# Designing a nanobody against an archaeal UPF0033 domain

The chemical problem here is a mixed surface. The site on this archaeal UPF0033 domain-containing protein puts leucines and a phenylalanine among both acidic and basic side chains, so a binder has to cover nonpolar groups while accommodating charges of either sign.

Target sequence: MAGVDAHPPATHRLDVLGFFCPVPVAKTKEALDDLEPGAVLEVLADDPETLHDMPMLIGRGPHKLVGVEEQRGEIRFLIEVIA

Starting nanobody: EVQLVESGGGLVQPGGSLRLSCAASGFTFSDYAMGWFRQAPGQEREFVALIRAGGGRTDYEDSAKGRFTISRDNAKNTVYLQMNSLKPEDTGVYFCAARSPLWNPNAEADYWGQGTQVTVSS

Computed backbone of the complex, before any changes:
């Protein structure tokens, strides 16, 4: 199943385009702390350090990184919010 | 309470210029994407320009490219739209809009101003 059915649709979007580390990761942590379990957060970033730092942040906590896409210098992370 | 207050609209001849301002309060301005939309009578409100919180990245609808410039001054909590080479089809009510950094993807914006009239006519 390609495309739409591969991941749950985002319920929230966080735009950190134009920010550099540590801001994208810090804002993502703040957003995840504020969201209810069951939310799906799509994070839009363009700092290439996020490809390394975002999986590290998410892997240390309860939430699940369920998708990473990179296109034309933009990176989209999809994160499921878990209790 | 969030407030967005537009100003700078008016009547101008084709080829003229106007500078719109939108003063914002009630939220952390530097975290929000800010934008302008316009609505002509009997038409749906349409996107004009957006300036993101990070890095000053901007987006424009096709007819605005090269004529309009969106900018922001985070110290003054204000977003601007410089409109040059105005055409009669630019006529409409221009609305300031704010999009929170964490938003529902089905919405265009979280907050809207009341609008300022721009009329381009000889």
């Amino acid at each position: 199943m390609a495309g739409v059915d591969a991941h749950p649709p985002a319920t929230h979007r966080l735009d950190v385009l134009g920010f550099f580390c540590p801001v994208p990761v810090a804002k993502t942590k703040e957003a995840l702390d504020d969201l209810e379990p069951g939310a799906v957060l799509e994070v839009l970033a363009d700092d290439p350090e996020t490809l390394h730092d975002m999986p590290m942040l998410i892997g240390r906590g309860p939430h699940k990184l369920v998708g990473v896409e990179e296109q034309r210098g933009e990176i989209r992370f999809l994160i499921e919010v878990i209790a | 309470e969030v407030q967005l207050v537009e100003s700078g609209g008016g009547l101008v001849q084709p080829g003229g210029s106007l500078r719109l301002s939108c003063a914002a309060s009630g939220f952390t301005f530097s975290d929000y994407a800010m934008g302008w939309f316009r609505q002509a009578p009997g038409q749906e409100r349409e996107f004009v320009a957006l300036i993101r919180a990070g890095g000053g990245r901007t987006d424009y609808e096709d007819s605005a490219k090269g004529r309009f410039t969106i900018s922001r001054d985070n110290a003054k909590n204000t977003v601007y739209l410089q409109m040059n080479s105005l055409k009669p089809e630019d006529t409409g009510v221009y609305f300031c809009a704010a999009r929170s950094p964490l938003w529902n993807p089905n919405a265009e914006a979280d907050y809207w101003g009341q609008g300022t009239q721009v009329t381009v006519s000889s």

All structures and binding outcomes here are computed by a model, not measured. Numbering runs sequentially along each chain and follows no antibody scheme. Each step makes substitutions in the best design so far and is compared with it, beginning from a nanobody that has no reliably modelled position on the target.

## 1. G54A/G55Y/R99H

Two CDR2 glycines acquire side chains, and Arg99 in CDR3 becomes histidine. None of the three has assignable contacts. The variant is a poorer predicted binder and is dropped. Its placement is also uncertain, so there is no structural explanation.

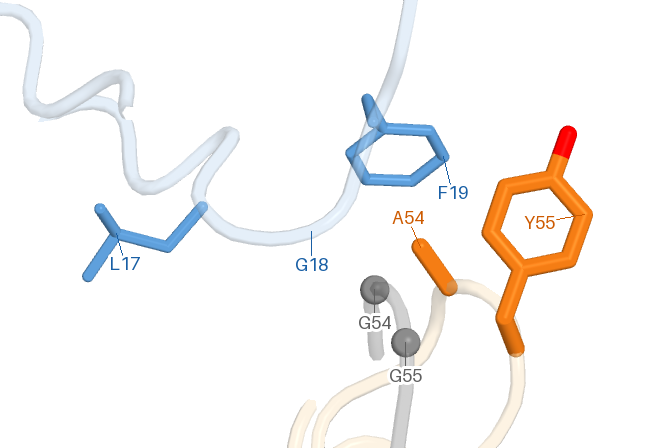
G54A and G55Y near target Leu17, Gly18 and Phe19, with old side chains gray, new ones orange and target residues blue. Each close-up shows one of several predicted models, with close polar atoms joined by dashes; the description keeps to bonds found in a majority of the models.

## 2. P105K

CDR3 Pro105, whose partners are unknown, becomes a flexible, positive lysine. This is predicted to diminish binding, and the starting design stays. With no dependable geometry, the cause remains open.

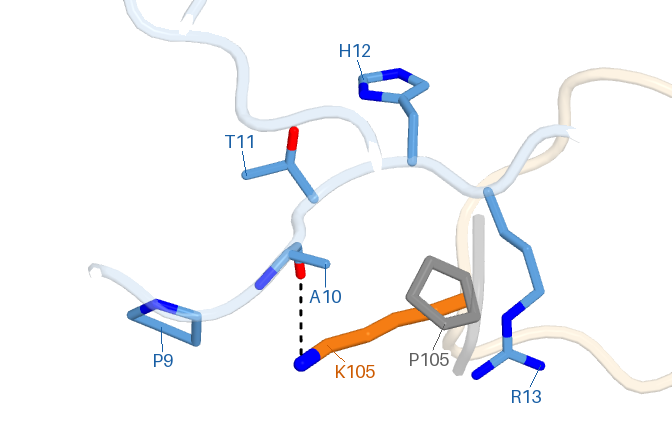
P105K beside target residues Pro9 through Arg13.

## 3. W103H/N104P/P105I

Three consecutive CDR3 residues change, none with established contacts. The result is a far better predicted binder and becomes the best design so far.

The nanobody now has a defined position. Its His103 rests against target Arg13, and their backbones hydrogen-bond. Its Ile105 makes a backbone hydrogen bond with target Thr11 and contacts Ala10, Thr11 and Arg13, while its Pro104 only grazes target Thr11 and His12. The new loop probably suits pairing along the target's strand, although no single substitution can take the credit.

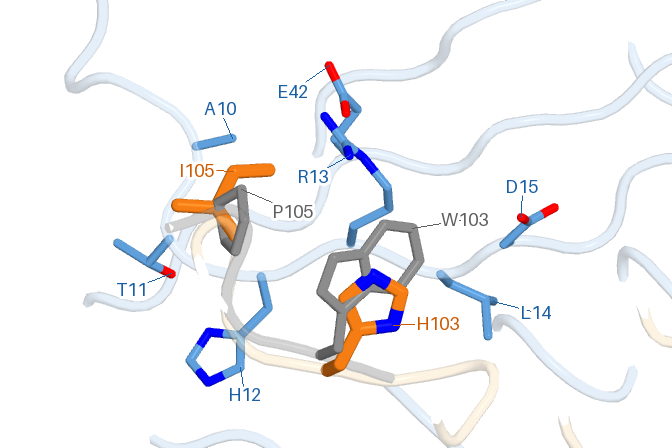
P105I and W103H along target Ala10 through Asp15, with Glu42.

## 4. G54S/I105L

Binder Gly54, which skims target Leu17, Gly18 and Phe19, becomes serine. Ile105, against target Ala10, Thr11 and Arg13, becomes leucine. The pair is predicted to destabilize the complex and is not kept.

Leu105 retains the same partners, and Ser54 contacts target Gly18 and Phe19, hydrogen-bonding to the Gly18 backbone. These contacts do not explain the loss, though CDR2 may need glycine's backbone freedom.

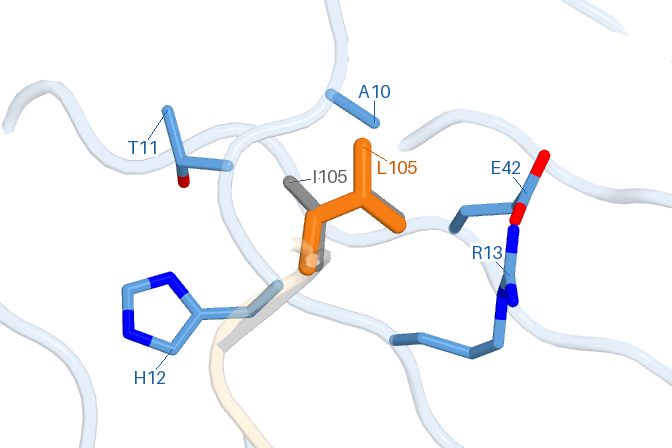
I105L with target Ala10 through Arg13 and Glu42.

## 5. P101L/I105P

Binder Pro101, whose backbone bonds to that of target Asp15, becomes leucine. Ile105, on target Ala10, Thr11 and Arg13, reverts to proline. Predicted binding is about the same, so the pair is not adopted.

Leu101 keeps its bond and reaches target Phe19 and Lys27. Pro105, which has no amide hydrogen, loses the backbone bond to target Thr11 along with the Arg13 contact, and binder Arg57 leaves target Leu17. Gains and losses may cancel.

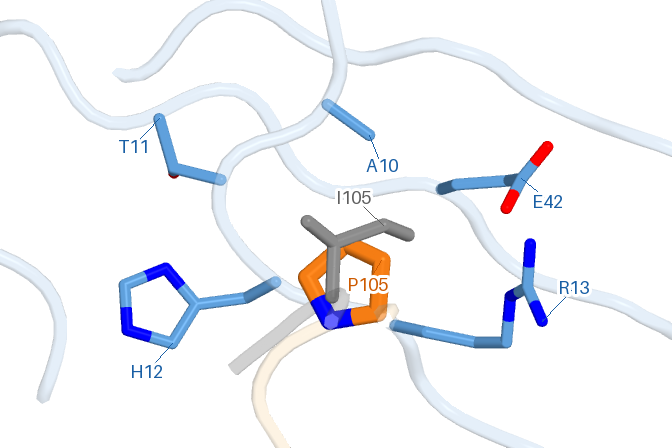
I105P beside target Ala10 through Arg13 and Glu42.

## 6. R52P

Proline replaces CDR2 Arg52, which forms a salt bridge with target Asp15 and lies against Leu17. This variant is expected to be a weaker binder, so arginine stays.

Pro52 still touches target Leu17, and binder Gly54 gains a backbone bond to that residue. However, the Asp15 bridge disappears, and binder Arg57 loses its hold on target Leu17 and Asp46. The missing charge pairs are the likely cost.

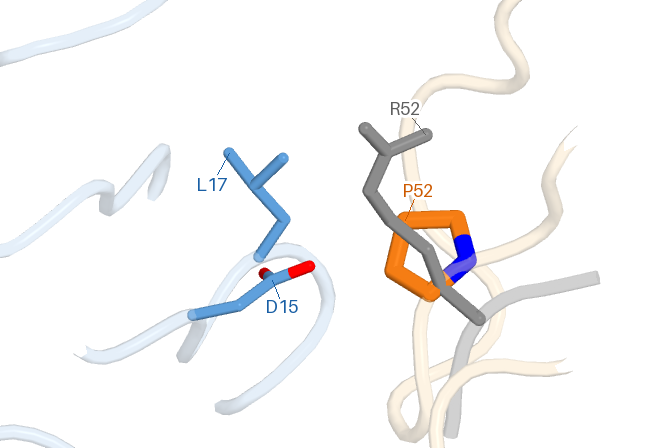
R52P with target Asp15 and Leu17.

## 7. P101R/I105H

Arginine replaces Pro101, the backbone partner of target Asp15, and histidine replaces Ile105 on target Ala10, Thr11 and Arg13. The combination is predicted to diminish binding greatly and is discarded.

His105 adds hydrogen bonds to target Arg13 and Glu42, and Arg101 contacts target Leu14 and Asp15. But Arg101 also sits near target Lys27, while binder Arg99 approaches target Arg13. Repulsion between these positive groups plausibly outweighs the added contacts.

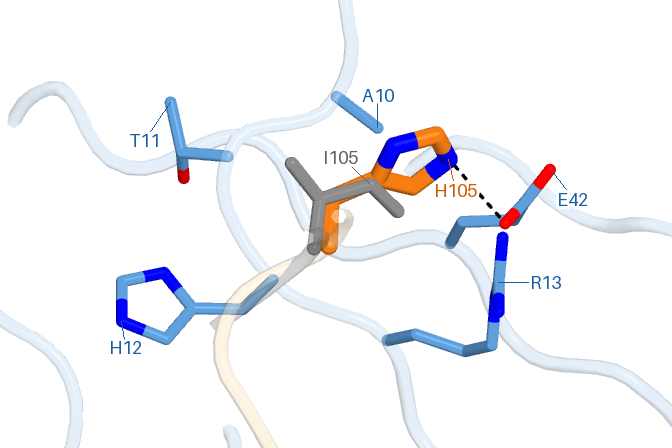
I105H among target Ala10 through Arg13 and Glu42.

## 8. H103R

Binder His103, which leans on target Arg13 and pairs with its backbone, becomes arginine. The variant is a much poorer predicted binder, and histidine stays. The backbone bond survives, but the packing gives way to two neighboring positive side chains, which probably repel.

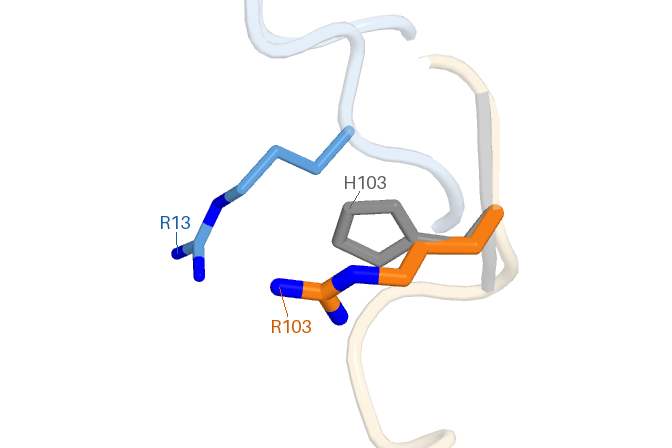
H103R next to target Arg13.

## 9. I105S

A small, polar serine replaces Ile105 against target Ala10, Thr11 and Arg13. Predicted binding is essentially unchanged, and isoleucine is retained.

Ser105 keeps the backbone bond with target Thr11 and trades packing for hydrogen bonds to the backbone of target Ala10 and His12. A hydrophobic side chain therefore seems optional here.

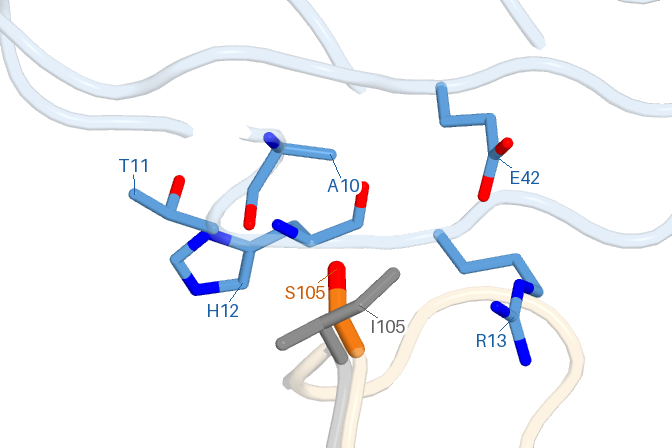
I105S alongside target Ala10 through Arg13 and Glu42.

## 10. P101L

Binder Pro101, with only its backbone bond to target Asp15, now becomes leucine on its own. This is predicted to boost binding and is carried forward.

Leu101 preserves the bond and settles against target Phe19 and Lys27, probably covering the aromatic ring and the nonpolar stem of the lysine. The result also suggests that I105P cancelled this benefit in step 5.

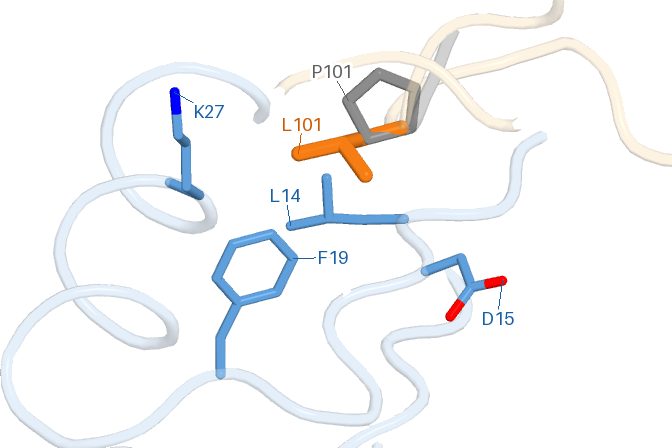
P101L with target Leu14, Asp15, Phe19 and Lys27.

## 11. A53L

CDR2 Ala53, in contact with target Phe19, grows to leucine. The complex is predicted to be about as stable as before, so alanine stays.

Leu53 finds no additional partner. Elsewhere, binder Arg99 gains a salt bridge to target Asp15 while binder Asp31 loses one to target Lys27, possibly an even exchange.

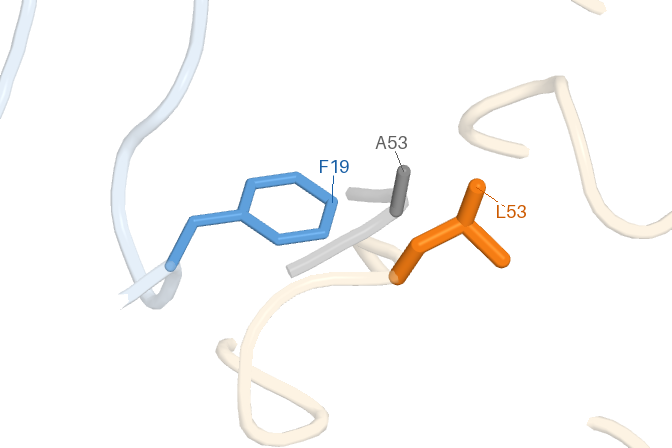
A53L beside target Phe19.

## 12. G54K/L102V/I105E

Before these substitutions, Gly54 brushes target Leu17 through Phe19, Leu102 sits on target Leu14 and Ala31, and Ile105 lies along target Ala10 through Arg13. The variant is expected to be a much weaker binder and is dropped.

Glu105 forms a salt bridge with target Arg13 but also lies near the negative Glu42. Val102 keeps the same partners. Lys54 meets target Gly18 and Phe19, while binder Ala53 and Leu101 lose target Phe19 and Lys27, respectively. Repulsion, disturbed packing or both could be responsible.

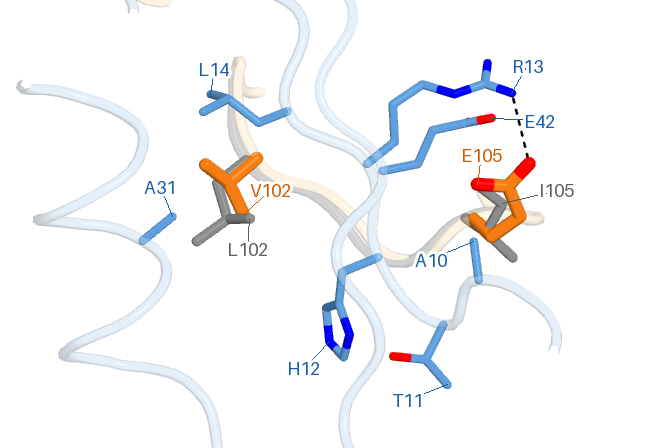
I105E and L102V with target Ala10 through Leu14, Ala31 and Glu42.

## 13. H103W/I105Y

Large aromatics replace His103, on target Arg13, and Ile105, along target Ala10 through Arg13. They are predicted to destabilize the complex markedly, and neither is kept.

Both backbone bonds persist. Trp103 also reaches target Asp15, and Tyr105 hydrogen-bonds to target Arg13 but loses His12. The contacts offer no clear cause, although the combined bulk may fit the strand poorly.

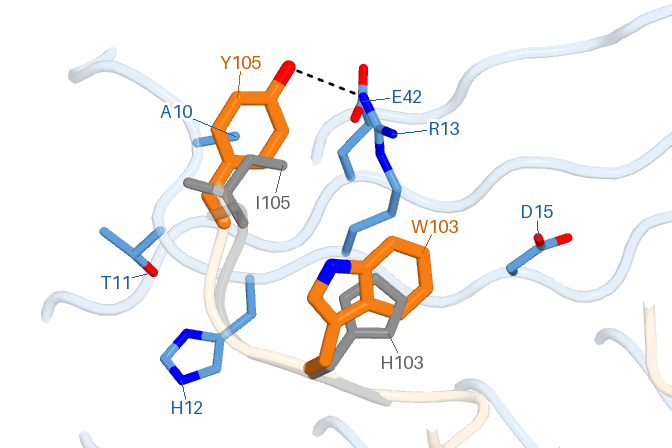
I105Y and H103W near target Ala10 through Arg13, Asp15 and Glu42.

## 14. G54F

Binder Gly54, in light contact with target Leu17, Gly18 and Phe19, becomes phenylalanine. This is a far poorer predicted binder, so glycine remains.

Phe54 presses on target Gly18 and Phe19, but binder Ala53 loses Phe19 and binder Asp31 loses its bridge to target Lys27. The ring appears to displace useful neighboring contacts.

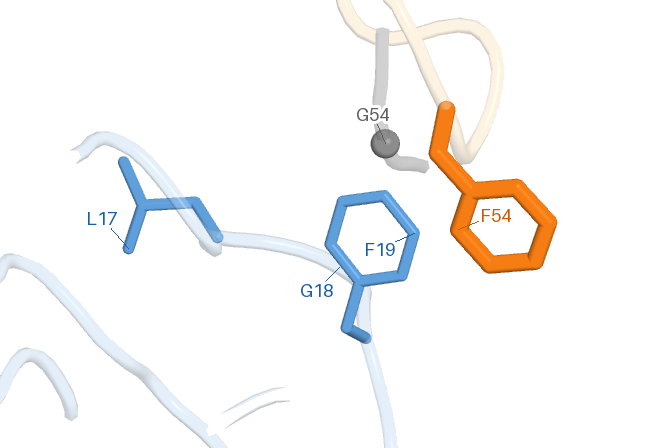
G54F against target Leu17, Gly18 and Phe19.

## 15. R57K/A107S

CDR2 Arg57, which touches target Leu17 and forms salt bridges with Asp46 and Glu74, becomes lysine. CDR3 Ala107, with no persistent target contact, becomes serine. The pair is predicted to stabilize the complex, and both are carried forward.

Lys57 keeps target Leu17 and Asp46, gives up Glu74 and adds Gly18. Ser107 still has no regular partner, while binder Leu102 now reaches target Leu35. A closer fit may explain the gain, but the two substitutions cannot be separated.

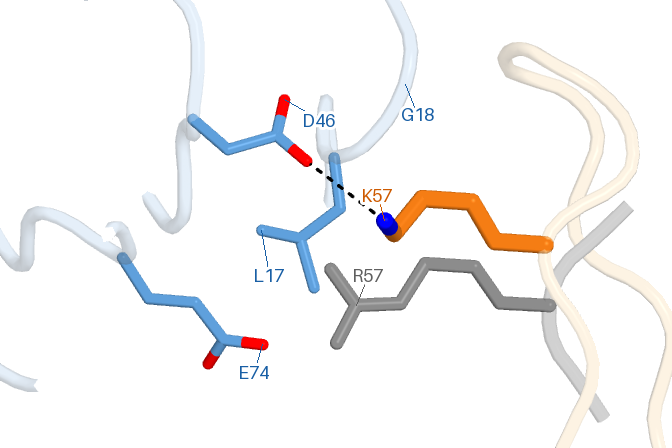
R57K with target Leu17, Gly18, Asp46 and Glu74.

## 16. H103Y/P104Q/I105Q

These substitutions replace His103 on target Arg13, Pro104 at the fringe of target Thr11 and His12, and Ile105 along target Ala10 through Arg13. Predicted binding is comparable, and the best design so far stands.

Tyr103 contacts target Arg13 as histidine does, Gln104 engages target His12, and Gln105 touches only target Thr11. Both backbone bonds remain and no like-charge pair appears, which may explain the tolerance.

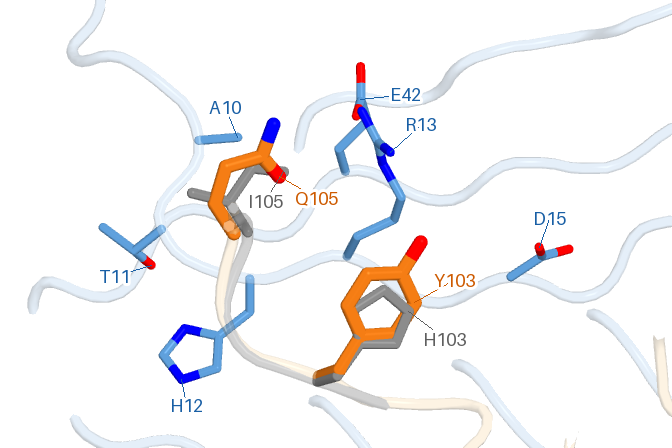
I105Q and H103Y beside target Ala10 through Arg13, Asp15 and Glu42.

## The final design and what this target favors

The overall best is the design from step 15, carrying R57K/P101L/W103H/N104P/P105I/A107S. It is a far better predicted binder than the start, with a confidently modelled interface.

Final sequence: EVQLVESGGGLVQPGGSLRLSCAASGFTFSDYAMGWFRQAPGQEREFVALIRAGGGKTDYEDSAKGRFTISRDNAKNTVYLQMNSLKPEDTGVYFCAARSLLHPINSEADYWGQGTQVTVSS

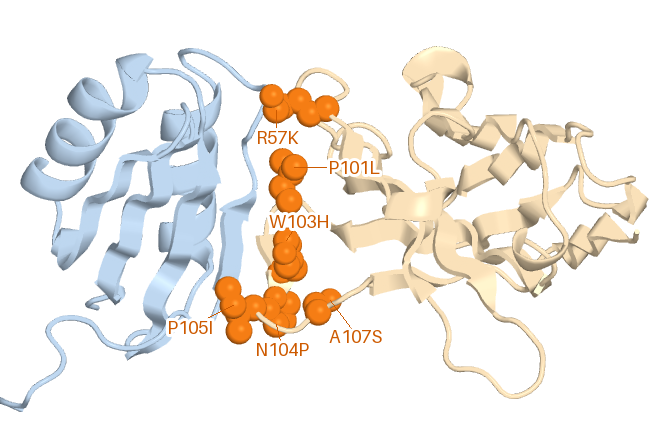
The final complex, with the target pale blue, the binder pale orange and side chains that differ from the start as orange spheres.

The predictions favor a CDR3 that runs along the target's strand, with binder positions 101, 103 and 105 making backbone hydrogen bonds to target Asp15, Arg13 and Thr11. Those bonds also survive in much poorer predicted binders, so the side chains have to fit too. Leucine at 101 covers target Phe19 and Lys27, and leucine at 102 covers target Leu14, Ala31 and Leu35. Histidine suits 103, and either isoleucine or serine suits 105. Tyrosine at 103 is tolerated together with glutamines at 104 and 105.

Around that loop, the predictions favor complementary charges: binder Asp31 with target Lys27, binder Arg52 with target Asp15, and binder Lys57 with target Asp46. Alanine at 53 is enough to touch target Phe19. Glycine is preferred at 54, where every variant with a side chain fares worse, although only phenylalanine is tested alone.

The predictions argue against arginine at 103 and against trading Arg52 for proline. With less certainty, because the evidence comes from combined substitutions, they also disfavor arginine at 101, proline or glutamate at 105, and large aromatics at 103 and 105 together.